Side-chain replacements in a nanobody modelled against a SnoaL-like protein

The target is a SnoaL-like domain-containing protein from Exidia glandulosa HHB12029, and the sequence used may represent one domain of it. The site examined spans helices, strands and loops, and mixes aromatic and aliphatic side chains with polar and charged ones.

Target sequence: MATAIQAALQVFIDAYARGDITPLCTLFAPEFEIELLPKSMNVVPRNKEEYLSWIRGVLSTFRDGQLEVVELIEAPDSRKGTVHTRSYDTALANGTPHMEYIWIITFDETLNKIVHVKEFFDSGLHVRLREQGLVVQD

Starting nanobody (VHH) sequence: QVQLQESGGGLVQAGGSLRLSCVASGRGFAFLVVVWFRQAPGKERKFVAAIEEWVEYYAESVKGRFTISRDNAKNTVHLQMNSLKPEDTAVYYCHSWYPSGDEDYWGKGTQVTVSS

A model of the two together, with the target as the first chain:
Amino acid sequence: MATAIQAALQVFIDAYARGDITPLCTLFAPEFEIELLPKSMNVVPRNKEEYLSWIRGVLSTFRDGQLEVVELIEAPDSRKGTVHTRSYDTALANGTPHMEYIWIITFDETLNKIVHVKEFFDSGLHVRLREQGLVVQD
Amino acid sequence: QVQLQESGGGLVQAGGSLRLSCVASGRGFAFLVVVWFRQAPGKERKFVAAIEEWVEYYAESVKGRFTISRDNAKNTVHLQMNSLKPEDTAVYYCHSWYPSGDEDYWGKGTQVTVSS
């Protein structure tokens, strides 16, 4: 039997593959929040509506979208899971570009809804700009 | 391959506003990091603003005056420039890359001229 987090990840995988956001709308609790890390980026958390609007935009850019689950670490006693993911579009030629994330997912008491996500993403922008001899925000 | 096309430059009086657009060809636009640079004649190219996913970055000299945003449905990044000053006069370029990729892409630039 699939765990709550395995079932949730399958919803994400299917959304990327089919461009169908509807199951994601029912997966998130009304009080859902997503927080971007590292904290030094100082990004205000987004609510359910803001995040779904973002994801709808992401899905619209894909032809053959995929979400790869690289590693899953489950903590059922805490209603949490940590997952290493990569997202990419396999229709892109040659060395398929991807985004890479660590997600820490927290469920509600029923295990049916996601209430919180912490997302670490690739923050290599500053390194890239410094290698080009350019200055980014002090 | 990604091709970038800037538009929206022009002549404007100090205190005025302009909105630049950078349209990207290709797929996976949501994965692109997009950066605006500017270059005044005889000067080095300078960072203006960047967007990675929904995270916005600004040079100190433009904070509070410029806003970067993206419209993934249209493969477009915008730079809204308010309270323009003569020192904002430059050719503005968009530059982008995929975080996982080895290649980067440059537009041809759009001229912004701010008269006093």

All structures and outcomes here come from computation, not from measurements of binding. Residues are numbered sequentially along each chain rather than by an antibody convention. Every replacement is in the binder, and each design is compared with the parent sequence, the best one so far. The first parent is the starting nanobody, which has no reliably modelled position on the target.

A30D+V33Y+W54E comes out behind in the prediction. It adds acidic side chains to the binding loops CDR1 and CDR2, enlarges position 33 and removes a tryptophan. Neither this design nor the parent docks convincingly, so contacts cannot explain the difference.

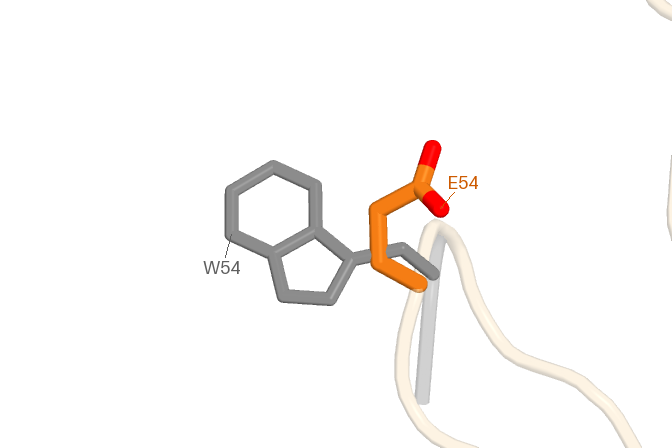
W54E is shown with the old binder laid onto the new pose, old side chain in gray and new in orange, with no target residue (blue in close-ups) near enough to draw. Each close-up shows one of several predicted models, with close polar atoms joined by dashes; a bond that most other predictions lack is treated as absent in the text.

With G28T+A30Q+G101Q, predicted binding is reduced. Small residues in CDR1 and CDR3 become larger and polar, and the loss of glycines may restrict the loops. The placement remains too uncertain to identify a cause.

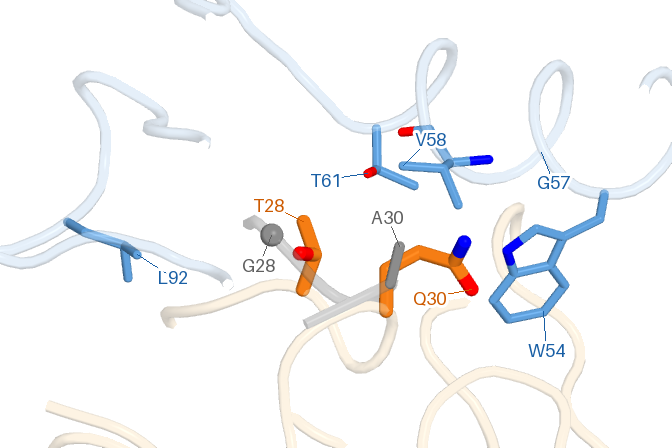
A30Q and G28T are shown with target W54, G57, V58, T61 and L92.

E53V+W54T+Y58I gives a predicted loss. A charged residue and two aromatics in CDR2 give way to smaller, beta-branched side chains. Again there is no dependable pose to interpret.

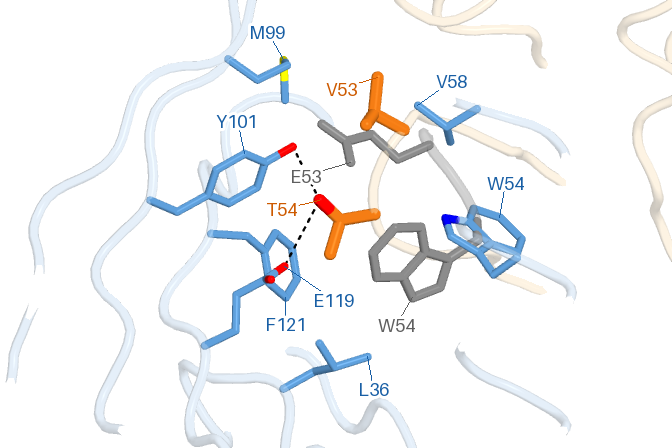
W54T and E53V are shown with target W54, E119 and F121, the old binder laid onto the new pose.

For A30D+F31S+E52D, predicted binding is weaker. CDR1 gains an acid and loses a ring, while the acid at CDR2 position 52 is shortened. The binding mode is still unresolved, and the starting sequence remains the parent.

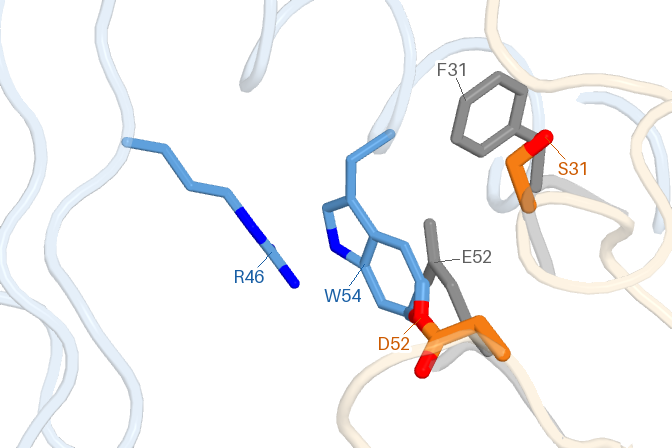
F31S and E52D are shown with target R46 and W54, the old binder laid onto the new pose.

E53R+W97F comes out ahead in the prediction and becomes the parent sequence. An interpretable pose now emerges. In CDR2, R53 forms a salt bridge with target E119 and lies against target W54 and F121. In CDR3, F97 rests on target L125 and R128. Reversing the charge at position 53 plausibly suits E119, which would repel a glutamate, although the contribution of F97 cannot be separated.

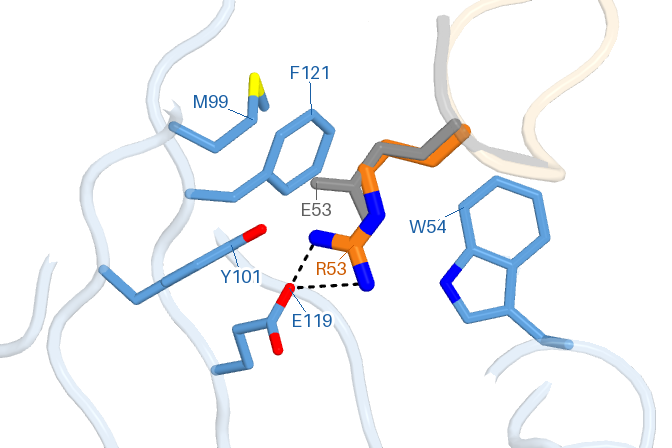
E53R is shown with target W54, M99, Y101, E119 and F121.

Y57G+S100D leaves predicted binding essentially unchanged and is not kept. Glycine at CDR2 position 57 gives up the tyrosine's contact with target L125. In CDR3, D100 retains the serine's packing and hydrogen bond to the backbone of target H98, and adds a bond to the histidine side chain. These effects may cancel, but the pose also shifts and rearranges the CDR1 contacts.

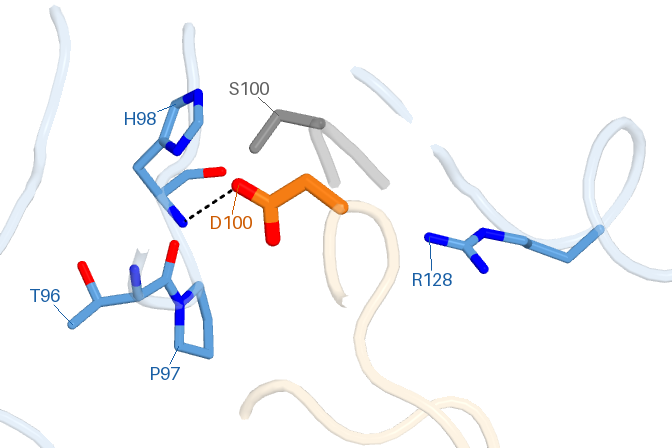
S100D is shown with target T96, P97, H98 and R128.

G28Y+A30I+S100N yields a predicted gain and is carried forward. In CDR1, G28 had a backbone hydrogen bond with target T61, whereas Y28 covers target T61, L92 and P97 and hydrogen-bonds to D89. Binder A30 touched target V58, while I30 spreads over target W54, G57 and T61. N100 exchanges the serine's contact with target H98 for a hydrogen bond to D122. The pose shifts, and binder R27 gains bonds to the backbone of target S60 and T61. The larger CDR1 side chains probably bury more of this surface, with tyrosine also supplying a polar partner for D89.

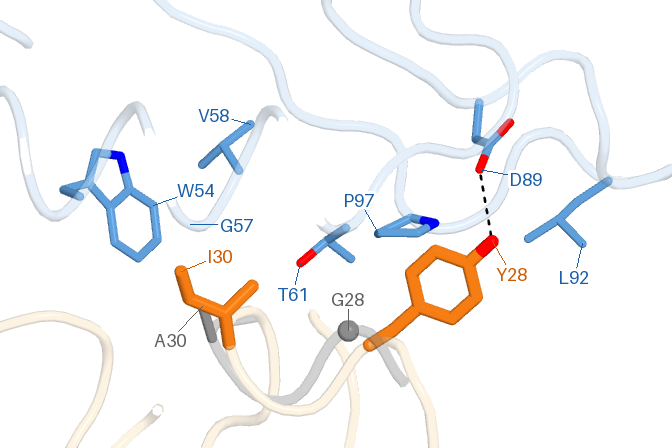
G28Y and A30I are shown with target W54, T61, D89, L92 and P97, the old binder laid onto the new pose.

Y28W+F97L falls far behind in the prediction. In the parent, Y28 bonds to target D89 and F97 lies on target G124 and R128, but the new design cannot be placed with confidence. Tryptophan is bulkier than tyrosine and lacks its hydroxyl, and leucine lacks the flat face of phenylalanine. Either difference could disturb the fit.

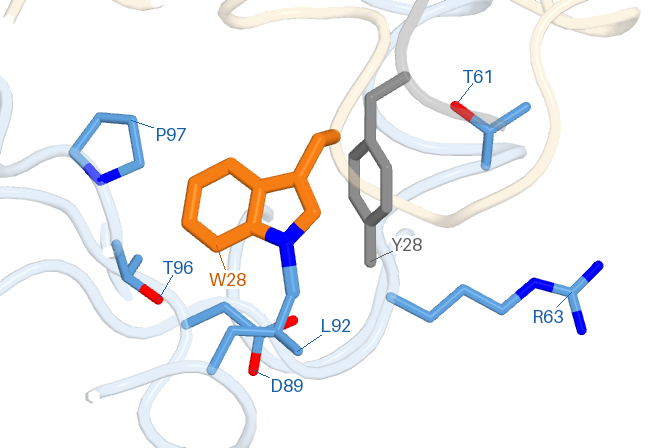
Y28W is shown with target T61, R63, D89, L92 and P97.

Predicted binding is improved by V55I+Y98F, which becomes the parent sequence. In CDR2, I55 meets the same target residues as valine did, M41, V43 and F121, and its extra carbon may fill this hydrophobic patch better. In CDR3, Y98 had no persistent contact, whereas F98 settles against target P97. Binder Y28 also gains packing on target D89, and binder E52 on target L125. Both replacements increase nonpolar character, and neither is tested alone.

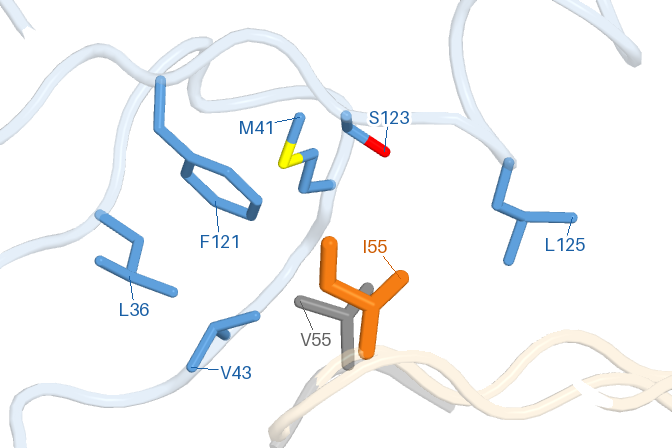
V55I is shown with target L36, M41, V43 and F121.

Y28L+F31L+G101S produces a large predicted loss. L28 still reaches target T61 and L92 but loses P97 and the hydrogen bond to D89. Binder F31 sat among target W54, V58, F62, P97 and M99, while L31 only grazes F62 and P97. S101 adds a backbone hydrogen bond to target R128, and binder R27 pairs with target D89. These new polar contacts apparently do not make up for the missing CDR1 rings.

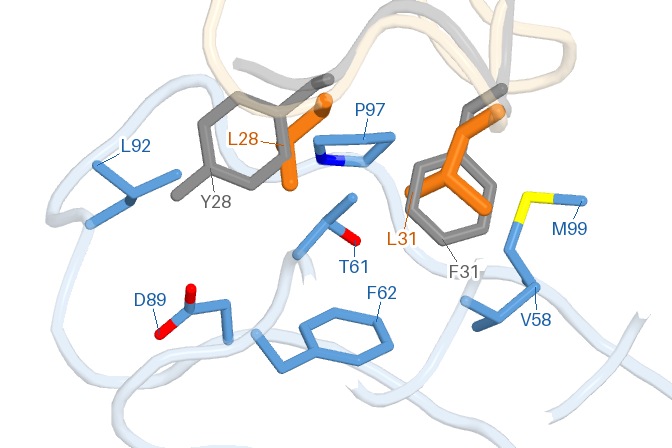
Y28L and F31L are shown with target T61, F62, D89, L92, P97 and M99.

With Y28G+I30A, predicted binding is much weaker. Both positions return to their starting residues. G28 makes only glancing contact with target T61 and L92, and A30 touches target V58 and T61 instead of reaching W54 and G57. The pose shifts, and binder F31 loses target W54 as well. Because N100 is retained, this comparison supports the value of Y28 and I30 as a pair, without dividing the credit between them.

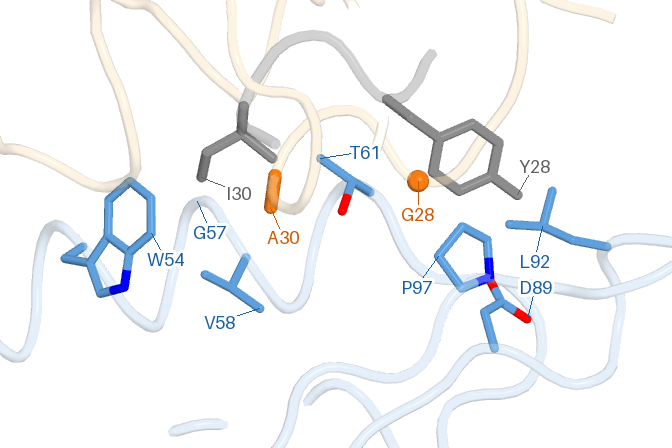
Y28G and I30A are shown with target W54, G57, V58, T61, D89 and L92.

R53V+F97Y comes out well behind in the prediction. V53 still touches target W54 but cannot form the arginine's salt bridge with E119. Y97 keeps target R128 and loses G124, and binder E52 loses its hydrogen bond to target S123. The missing charge pair is a likely cause, though the added hydroxyl at position 97 may also fit poorly.

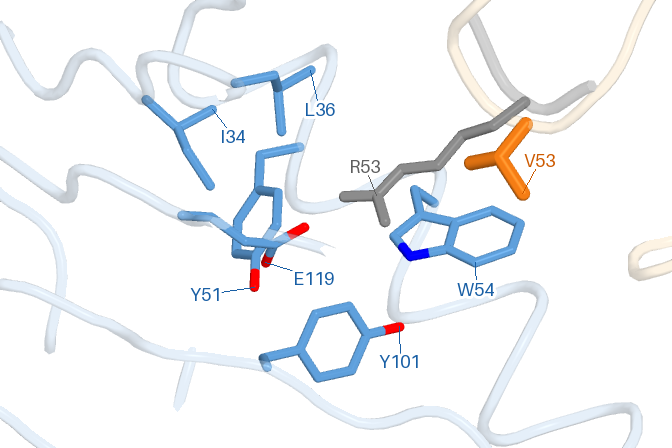
R53V is shown with target Y51, W54, Y101 and E119.

Y28L+I30G+N100G sharply reduces predicted binding. In a shifted pose, L28 contacts target F62, D89 and L92 and makes a backbone hydrogen bond to T61, but the tyrosine's bond to D89 is gone. G30 only brushes target W54 and V58, in place of the isoleucine's firmer packing. N100, which in the current parent lies on target H98 and bonds to its backbone, becomes a glycine with a marginal contact to target D122. Loss of side-chain surface and greater loop flexibility may both contribute.

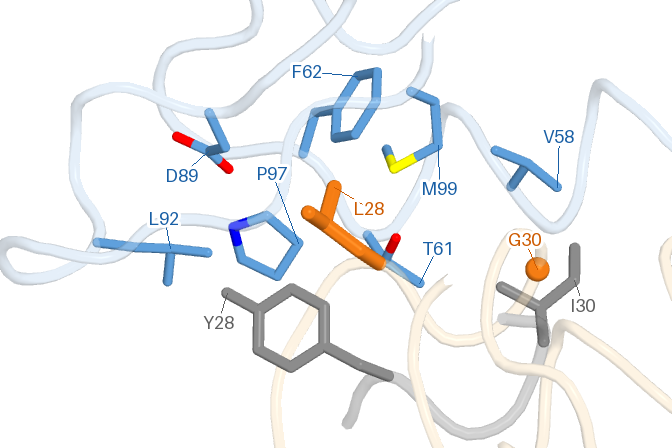
Y28L and I30G are shown with target V58, T61, F62, D89 and L92.

For E52S+N100Y, the result is a large predicted loss. Binder E52 hydrogen-bonds to target S123 and to the backbone of G124 and L125, an arrangement well suited to a carboxylate. The shorter S52 keeps only a faint contact with L125. Y100 trades the bond to target H98 for packing on target T96, P97 and M99. The pose shifts, and binder W54 loses target I34 and Y51. E52 probably anchors CDR2, although the bulk of Y100 could also displace the binder.

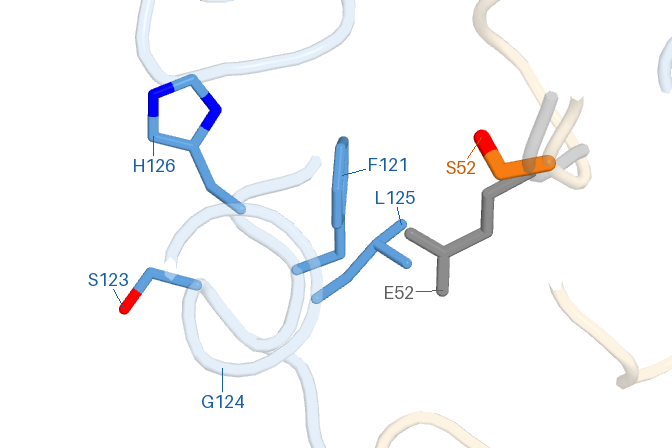
E52S is shown with target S123, G124, L125 and H126.

Predicted binding is weaker with I55L+D104L. L55 retains the isoleucine's contacts with target M41, V43 and F121. In CDR3, L104 touches target Q132 but gives up the aspartate's salt bridge with target R128, while binder framework residue F37 gains contact with target L134. The lost charge pair is the more evident explanation, though the different branching at position 55 may matter too.

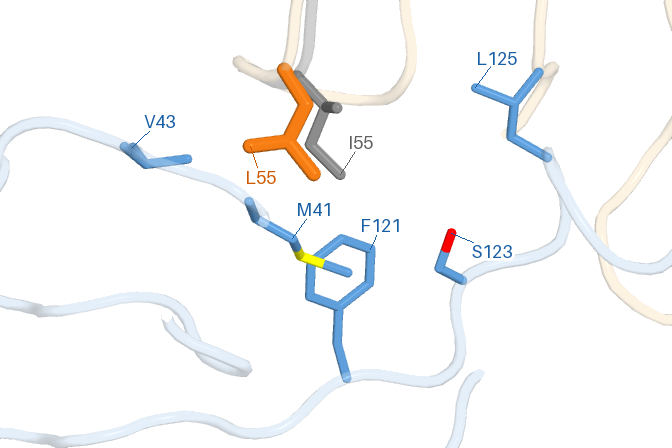
I55L is shown with target M41, V43, F121, S123 and L125.

The best design overall is the one produced by V55I+Y98F, which differs from the start by G28Y+A30I+E53R+V55I+W97F+Y98F+S100N. It comes out far ahead of the starting nanobody in the prediction, and its modelled interface is moderately confident.

Final nanobody sequence: QVQLQESGGGLVQAGGSLRLSCVASGRYFIFLVVVWFRQAPGKERKFVAAIERWIEYYAESVKGRFTISRDNAKNTVHLQMNSLKPEDTAVYYCHSFFPNGDEDYWGKGTQVTVSS

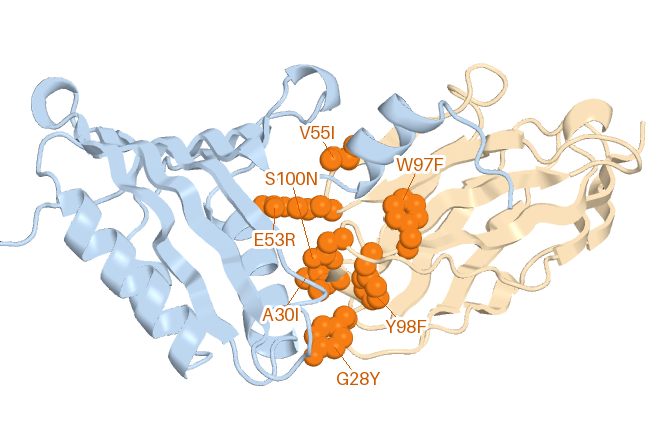
The final complex is shown with the target in pale blue, the binder in pale orange and side chains that differ from the start as orange spheres.

Against this target, the predictions favor substantial nonpolar side chains supported by well-placed polar ones. In CDR1, they favor a tyrosine at position 28 that both packs and bonds to target D89, an isoleucine at 30 against the helix carrying target W54, and a phenylalanine at 31 among target V58, F62 and M99. In CDR2, they favor E52 bonding to target S123 through L125, R53 opposite target E119, W54 against target I34, L36 and Y51, and I55 on target M41, V43 and F121. In CDR3, they favor phenylalanines at 97 and 98 against target R128 and P97 respectively, a compact polar residue at 100 beside target H98, and D104 paired with target R128.

The predictions disfavor shrinking the CDR1 side chains, shortening E52, removing either salt bridge, and assuming that a similar ring can stand in for Y28 or F97. Every design changes several residues at once, so these preferences are inferences from combined replacements.